A surface that mixes exposed hydrophobic side chains with acidic ones poses a chemical problem: a binder must cover the former without burying charges or backbone groups that lack partners. The target here, a quercetin dioxygenase-like cupin family protein from Bacteroidota, presented such a surface to a nanobody. All structures were computer models, and all effects on binding were predicted from them rather than measured.

Target sequence: MRKRFSLFLSSILGIGVKAQYSDNLKTEELFASDINGIGQKIKYPNFTDAKVTIRKITFPPGCSTGWHKHNIPVFSYIFEGVLTIEFEDLETVQYSTGETFAESVNVYHRGINQSEEDVVVLVIYLGGDGQPLSLGK

Starting nanobody: EVQLVESGGGLVQPGGSLRLSCAASGYTFSSYAHGWYRQAPGKGREFVAAILSNGSTFYADSVKGRFTISRDNSKNTVYLQMNSLRAEDTAVYYCAAWTIGHPWIGYWGQGTQVTVSS

Co-folded model of the target and the binder:
């Protein structure tokens, strides 16, 4: 008597709905933005020969990257600790464990660990066409 | 309480000009970055322009040379001068404020409508 057309739903949509990837999947959106950390619009490069580089960088207490800039998009995730980003003419910013951010483009900055613990950072460089990952002062 | 209140929107013909204002309160205005975003019907919110605490400005490619962002710290007000307006500039324009590092967490105004039509 109560045979519902709702049993058709998977055939109508047809597309993986019945394979709803179990209740065990938990999705968290860590980053979604069209601007980077200083407010510059994110622009995807149009490289002929793309090359992605991913680094895991550990900063012992007191260590820094020196002053540098990127001409390519760079994204970072903080595995451990608190990373301080310094700019020449902007406010200092800190990123804590679990934060994701898009780095500035063509603006000099440095990363520094001002704490007593290691800072561990994943860095993703969207490079290509022989562009360097960073440019020093 | 933080408030961002946009004004100056309206109906304008192609090639015309408008000046948007954003009156801000509830935070230290001069230490924040400010910007303008817009949302056309059926589209996502898109970046238009930003002015950082140090006075540096950035523009979307589609508005560069036509729009000018500025601010007056004594009035806690951000401006967007829009010249040479086109039909594709029709949108709700939102003022935004953020601290450096986390622009996606900042404050938003309620928006002002700009309509460019013959």
């Amino acid at each position: 008597m109560r045979k519902r057309f709702s049993l058709f739903l998977s055939s109508i949509l047809g597309i993986g709905v019945k394979a709803q990837y179990s209740d065990n999947l938990k999705t968290e959106e860590l980053f979604a933005s069209d601007i980077n950390g200083i407010g510059q619009k994110i622009k995807y490069p149009n490289f002929t020969d793309a090359k992605v580089t991913i680094r895991k960088i550990t900063f012992p207490p007191g260590c820094s990257t020196g002053w540098h800039k990127h001409n390519i998009p760079v994204f970072s995730y903080i595995f451990e600790g608190v990373l301080t980003i310094e700019f020449e003419d902007l406010e200092t910013v800190q990123y804590s464990t679990g934060e994701t951010f898009a780095e500035s483009v063509n603006v000099y900055h440095r990363g520094i660990n001002q704490s007593e613990e290691d800072v561990v950072v994943l860095v993703i460089y969207l490079g290509g066409d022989g562009q360097p990952l960073s440019l020093g002062k | 309480e933080v408030q961002l209140v946009e004004s100056g929107g309206g109906l304008v013909q192609p090639g015309g000009s408008l000046r948007l204002s954003c009156a801000a309160s509830g935070y230290t205005f001069s230490s924040y970055a400010h910007g303008w975003y817009r949302q056309a019907p059926g589209k996502g919110r898109e970046f238009v322009a930003a002015i950082l605490s140090n006075g540096s400005t950035f523009y979307a490619d589609s508005v560069k040379g036509r729009f000018t962002i500025s601010r007056d710290n004594s009035k806690n007000t951000v401006y967007l001068q829009m010249n040479s307006l086109r039909a594709e500039d029709t949108a709700v324009y939102y003022c935004a404020a953020w601290t450096i590092g986390h622009p996606w967490i900042g404050y938003w105004g309620q928006g002002t409508q700009v309509t460019v039509s013959s």

Residues were numbered sequentially along each chain, not by an antibody scheme. Initially, the nanobody's CDR2 loop met target Asp89, Leu90 and Glu91, while CDR3 lay against target Phe31, Ile35, Gly37 and Tyr95. Each design was built from, and compared with, the best design so far.

The first design had valine in place of Phe58, a CDR2 residue that rested against target Gln40. The prediction was a loss in affinity. No reliable binding pose emerged, so the idea that valine was too short to replace the ring remained an inference.

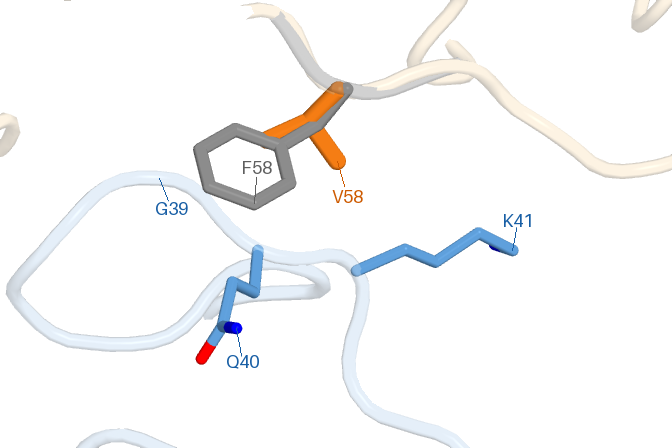
Valine (orange) in place of Phe58 (gray), overlaid on the earlier pose, with target Gly39, Gln40 and Lys41 (blue). Each close-up shows one of several predicted models, with close polar atoms joined by dashes; only those that persist from model to model count as bonds in the text.

The next design had phenylalanine in place of Leu52 and aspartate in place of Asn54. The leucine had touched target Ile38 and Leu90, and the asparagine had hydrogen-bonded to the backbone of target Asp89. Modeled binding appeared severely compromised, and the pose was uncertain. Extra bulk or a negative charge beside target acids could have been responsible.

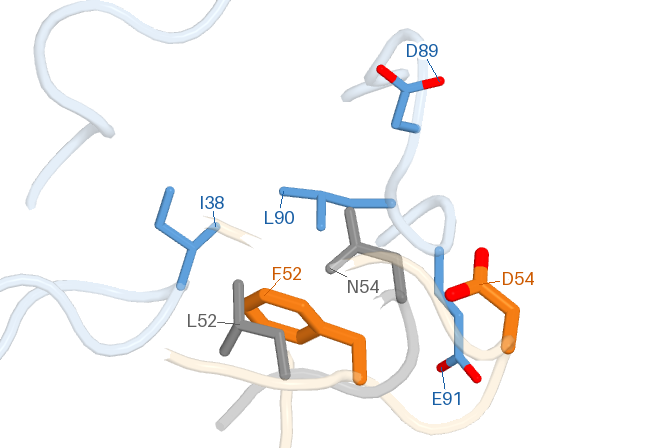
Phenylalanine in place of Leu52 and aspartate in place of Asn54, with target Ile38, Asp89, Leu90 and Glu91.

Leucine was then tried in place of Ser56, a CDR2 residue with no consistent target contact. When this was modeled, the stability of the complex was essentially unaffected. The leucine only grazed target Val107, and framework Phe47 lost contact with target Ile35, suggesting little net gain in packing.

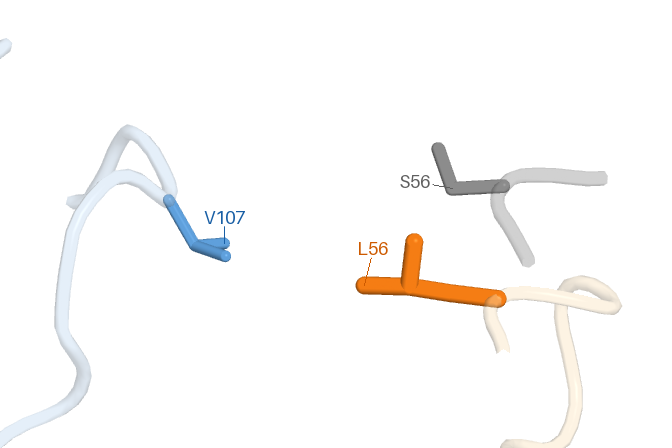
Leucine in place of Ser56, with target Val107.

Another design combined tyrosine in place of Leu52 with isoleucine in place of His102. The leucine had lain against target Ile38 and Leu90, while the CDR3 histidine had touched target Tyr95 and hydrogen-bonded to target Glu99. A large loss in affinity was predicted, with no dependable pose. Crowding in CDR2 and loss of the histidine's bond were both plausible causes.

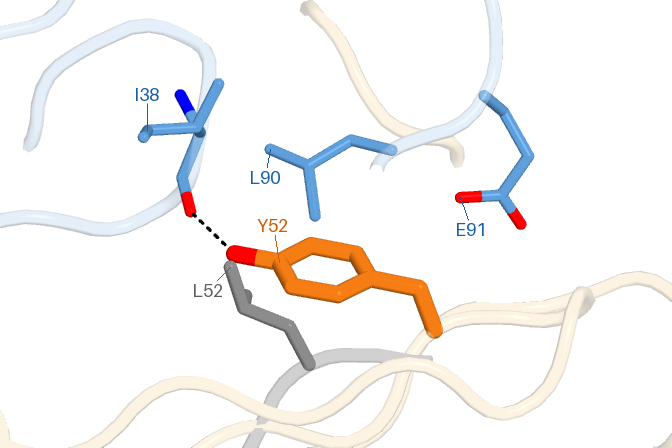
Tyrosine in place of Leu52, with target Ile38, Leu90 and Glu91.

Tyrosine in place of His102, on its own, altered the same contact with target Tyr95 and Glu99. In the calculation, it appeared to compromise binding badly. The nanobody could not be placed reliably, but the larger ring may have fitted poorly where histidine sat in the starting pose.

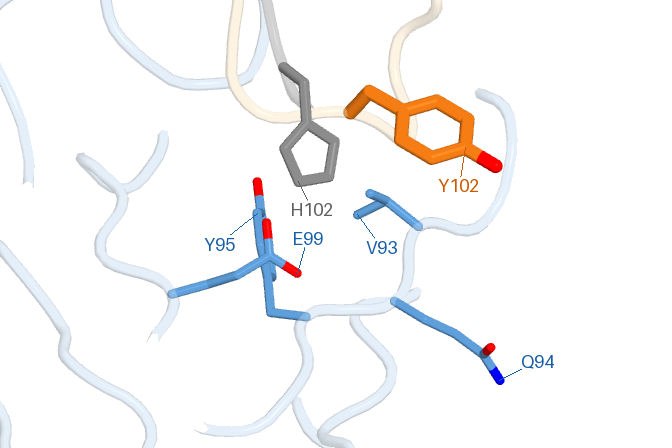
Tyrosine in place of His102, overlaid on the earlier pose, with target Val93, Gln94, Tyr95 and Glu99.

Lysine in place of Ser53 replaced a CDR2 hydroxyl that hydrogen-bonded to target Glu91. The modeled complex was destabilized, and its geometry was unresolved. A complementary charge was apparently not enough, perhaps because lysine was too long for a contact that serine could make.

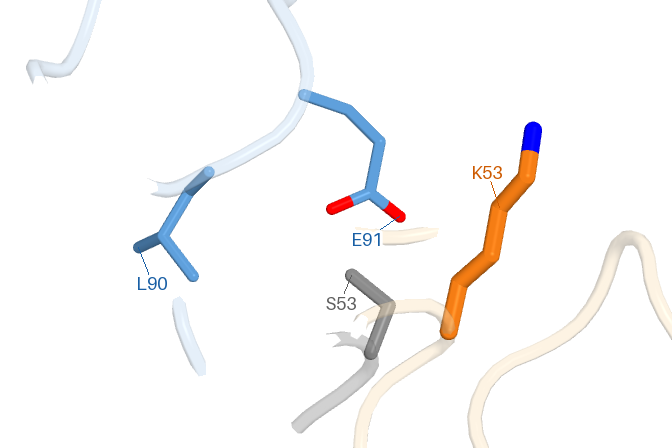
Lysine in place of Ser53, with target Leu90 and Glu91.

The starting sequence next received arginine in place of Asn54 and glutamine in place of Ile100. The asparagine had contacted target Asp89 and Leu90, whereas the CDR3 isoleucine had only brushed target Gly37, Ile38, Phe87, Glu91 and Val93. The prediction was a large gain in affinity, and both changes were carried forward.

In a shifted pose, Arg54 lay against target Glu91 and bonded to it through the nanobody backbone. Gln100 hydrogen-bonded to target Glu91 and the backbone of target Thr92, and touched target Val93. Framework Tyr37 gained a bond to the backbone of target Gly39, although some earlier packing was lost, including that of Leu52 on target Leu90. Better polar pairing along the target strand probably helped, but neither change could be credited alone.

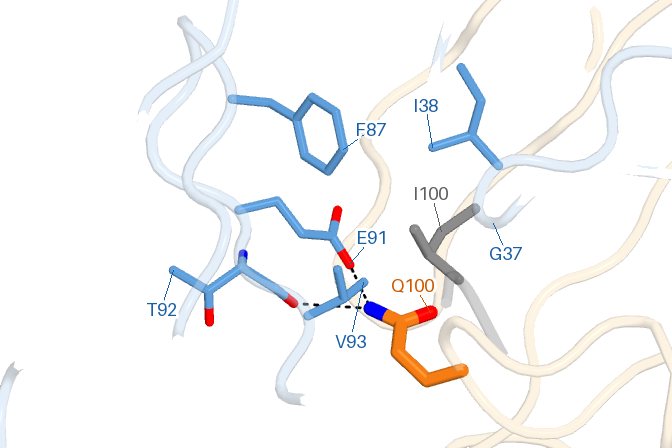
Glutamine in place of Ile100, with target Gly37, Ile38, Phe87, Glu91, Thr92 and Val93.

On this background came glycine in place of Ser56 and valine in place of Gly101. The serine now hydrogen-bonded to target Asp89 and Glu91, and the CDR3 glycine's backbone bonded to target Tyr95. The pair appeared to weaken modeled binding. Gly56 kept only a backbone bond to target Glu91, Val101 touched target Tyr95, and a shift in pose separated Ser53 from target Glu91. The lost polar contacts may have outweighed the new packing.

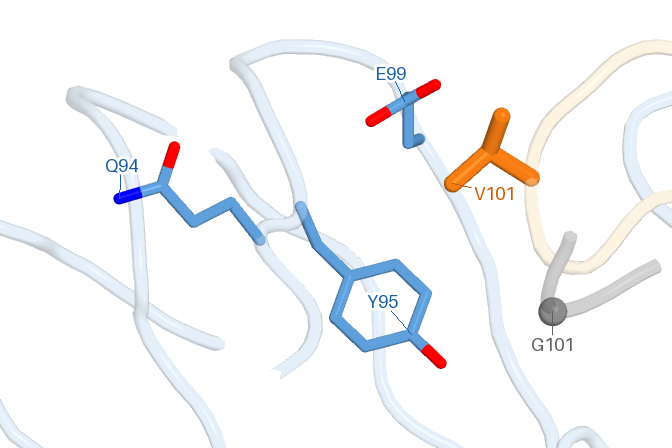
Valine in place of Gly101, with the earlier nanobody overlaid on the new pose beside target Gln94, Tyr95 and Glu99.

Histidine in place of Arg54 and aspartate in place of Ser56 changed two residues that met target Glu91, the serine also bonding to target Asp89. When modeled, the complex was strongly destabilized. No trustworthy pose was obtained, although repulsion between the new aspartate and the target acids was a reasonable suspicion.

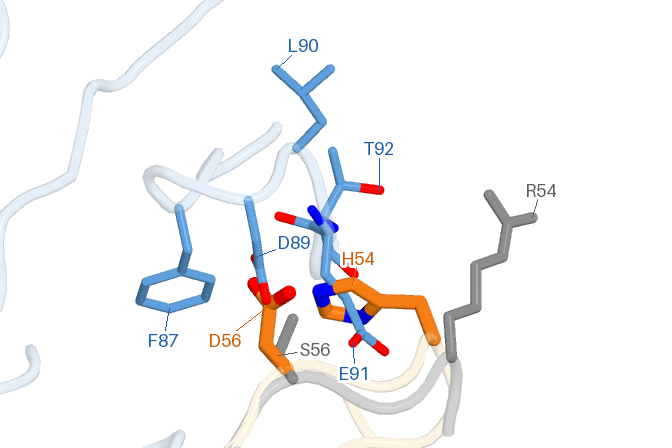
Histidine in place of Arg54 and aspartate in place of Ser56, overlaid on the earlier pose, with target Asp89, Leu90 and Glu91.

Lysine in place of Gly101 added a side chain where only the backbone had bonded to target Tyr95. A gain in affinity was predicted, and this became the best design so far. The lysine lay along target Val93 and Tyr95, hydrogen-bonded to the backbone of target Gln94 and formed a salt bridge with target Glu99. Its hydrocarbon stem and charged tip seemed suited to a hydrophobic patch bordered by an acid. The pose also shifted, bringing CDR3 Trp98 onto target Ile35 and Gly37 while Ser53 released target Glu91. Similar shifts had accompanied the valine design, so they were unlikely to be the whole explanation.

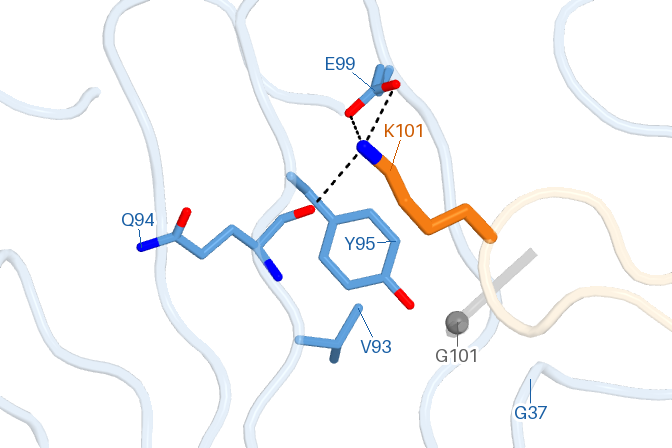
Lysine in place of Gly101, with target Gly37, Val93, Gln94, Tyr95 and Glu99.

With Lys101 retained, asparagine in place of Arg54 and isoleucine in place of Gln100 restored two starting residues. The arginine had touched target Glu91, and the glutamine target Gly37 and Val93. The reversal appeared to compromise predicted binding. Ile100 kept the same partners and Asn54 even hydrogen-bonded to target Glu91, so the contacts did not explain the loss.

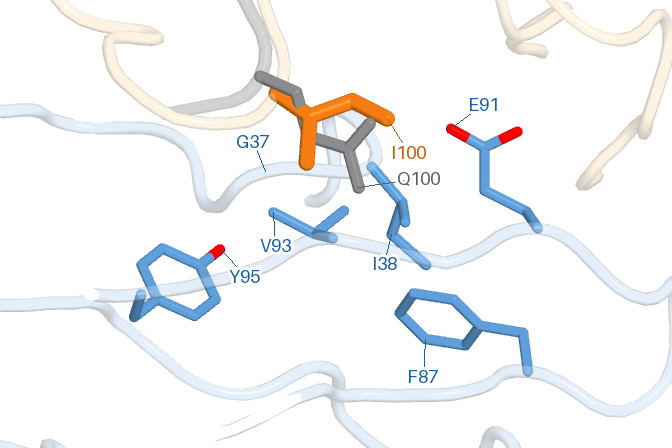
Isoleucine in place of Gln100, with target Gly37, Ile38, Phe87, Glu91, Val93 and Tyr95.

Arginine in place of Ser56 was paired with glycine in place of Lys101. The serine had bonded to target Asp89 and Glu91, and the lysine had reached across target Val93 and Tyr95 to Glu99. The modeled complex was greatly destabilized. Arg56 lay against target Asp89 and Glu91 and bonded to the backbone of target Glu88, while Gly101 offered only a backbone bond to target Tyr95. The pose moved, and Trp98 left target Ile35 and Gly37. Removing the lysine probably contributed, though the arginine's share was unclear.

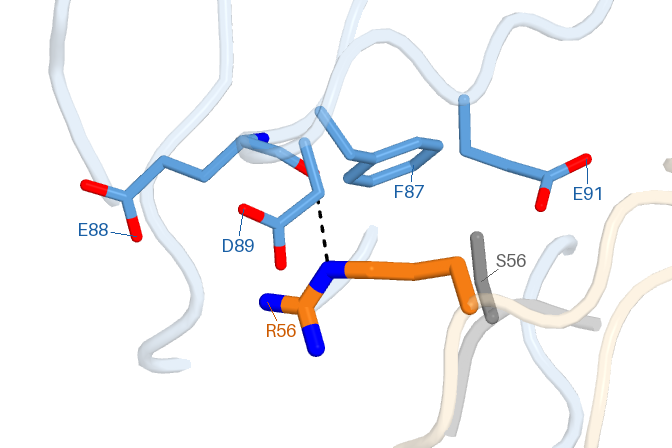
Arginine in place of Ser56, with target Phe87, Glu88, Asp89 and Glu91.

Arginine was next put in place of His102, which by now only skimmed target Glu99. The prediction was no real difference in affinity. The arginine found no lasting partner, suggesting that this position, sensitive in the starting pose, mattered less once it had drawn away from the target.

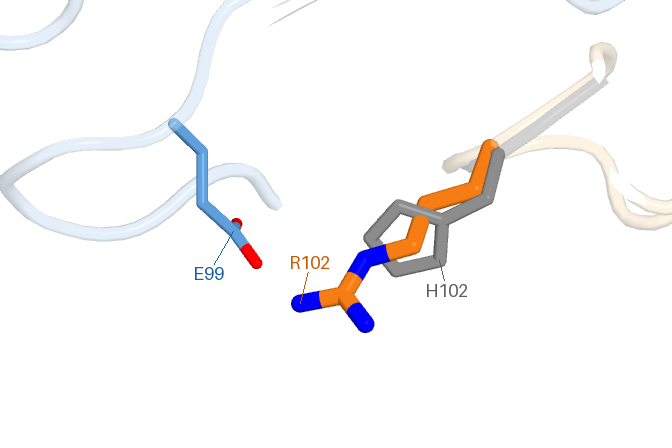
Arginine in place of His102, with target Glu99.

Aspartate in place of Ser56 was combined with tyrosine in place of Pro103. The serine had bonded to target Asp89 and Glu91, and the CDR3 proline had nestled against target Phe31, Ile35 and Asn36. Computed binding appeared severely impaired, with no reliable pose. Charge repulsion was again plausible, as was disruption of the loop when a bulky ring replaced the rigid proline.

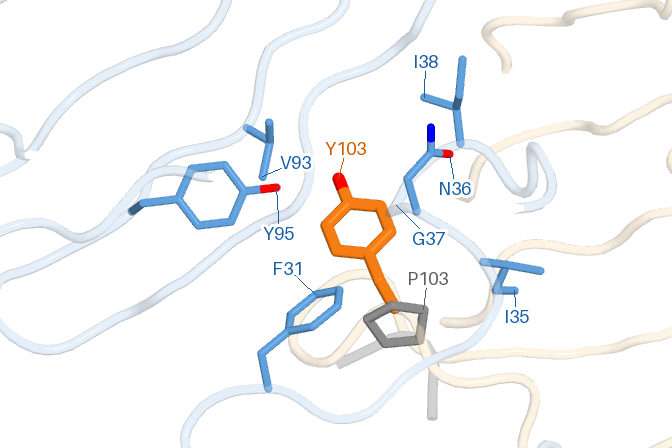
Tyrosine in place of Pro103, overlaid on the earlier pose, with target Phe31, Ile35, Asn36 and Gly37.

Another design had threonine in place of Lys101 and isoleucine in place of Gly106. The lysine had engaged target Val93, Gln94, Tyr95 and Glu99, whereas the CDR3 glycine had no persistent contact. The modeled complex was about as stable as before, and neither change was kept. Thr101 touched target Tyr95, Ile106 grazed target Ile35, and Pro103 lost target Phe31. The salt bridge therefore seemed dispensable here, although compensation by the isoleucine could not be excluded.

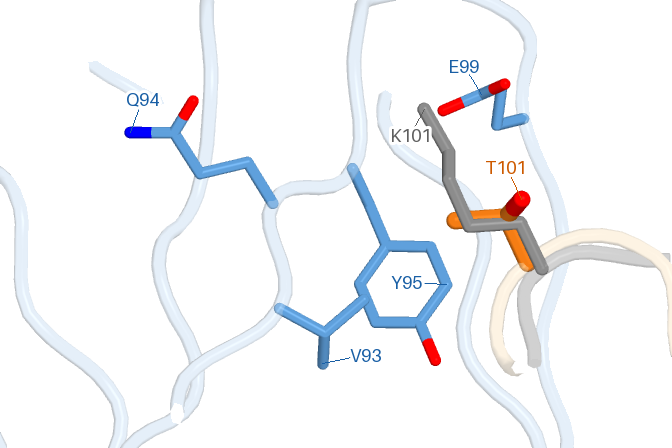
Threonine in place of Lys101, with target Val93, Gln94, Tyr95 and Glu99.

Lysine in place of Ser56 and glutamine in place of Lys101 altered, respectively, the contacts with target Asp89 and Glu91 and those around target Tyr95 and Glu99. A loss in affinity was predicted. Lys56 formed a salt bridge with target Asp89, while Gln101 preserved the old contacts except the bridge to target Glu99. Pro103 again lost target Phe31. The new charge pair may have been a poor substitute for serine's hydrogen bonds, but the two changes were not separated.

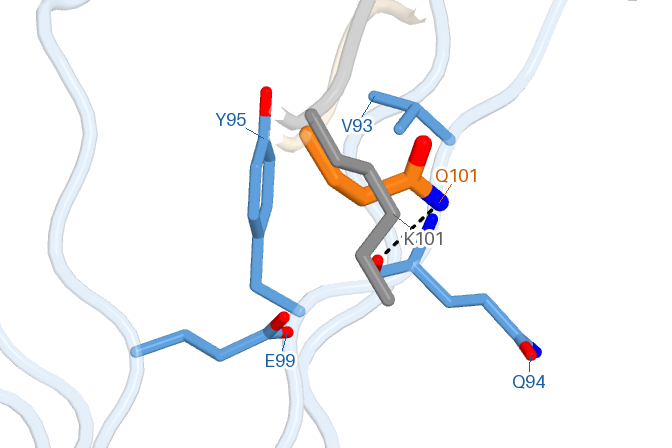
Glutamine in place of Lys101, with target Val93, Gln94, Tyr95 and Glu99.

Serine was tried in place of Gly55, a CDR2 residue in marginal contact with target Glu91. The change appeared neutral for predicted binding. The serine remained just as peripheral, apparently adding no useful interaction, and Pro103 lost its contact with target Phe31.

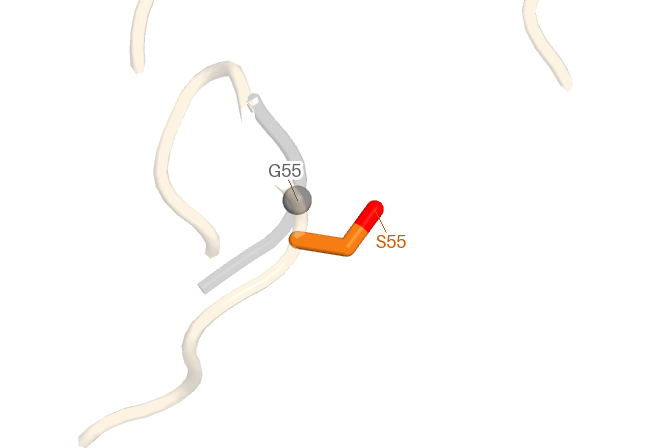
Serine in place of Gly55, with no target residue near enough to be drawn.

The best design overall carried arginine in place of Asn54, glutamine in place of Ile100 and lysine in place of Gly101. It was predicted to bind far better than the starting nanobody, and its interface was modeled with confidence.

Final nanobody: EVQLVESGGGLVQPGGSLRLSCAASGYTFSSYAHGWYRQAPGKGREFVAAILSRGSTFYADSVKGRFTISRDNSKNTVYLQMNSLRAEDTAVYYCAAWTQKHPWIGYWGQGTQVTVSS

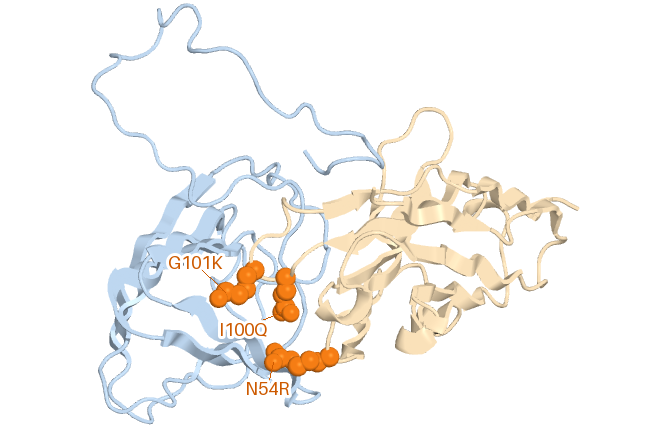
The final complex, with the target in pale blue, the nanobody in pale orange and the changed side chains as orange spheres.

Overall, the predictions favored long polar side chains along the target stretch from Glu91 to Tyr95. Nanobody Arg54 and Gln100 were supported as a pair, and Lys101 individually, although threonine served about as well there when accompanied by Ile106. A small, neutral hydrogen-bond donor, Ser56, appeared to suit target Asp89 and Glu91. Around these, Tyr37, Phe47, Leu52, Phe58, Trp98, Pro103 and Trp104 supplied aromatic or aliphatic packing, chiefly against the target loop from Phe31 to Gln40, though only Leu52, Phe58 and Pro103 were ever varied.

The predictions disfavored valine at nanobody position 58, lysine at 53 and tyrosine at 102, each tested alone in the starting design. Paired changes also argued, less directly, against aromatic rings at 52 or 103, and against glycine or a charged residue at 56 once that serine was engaged. Positive charge near the target's acids was not sufficient: the models favored side chains whose length and hydrogen bonding fitted their place while the surrounding hydrophobic packing was preserved.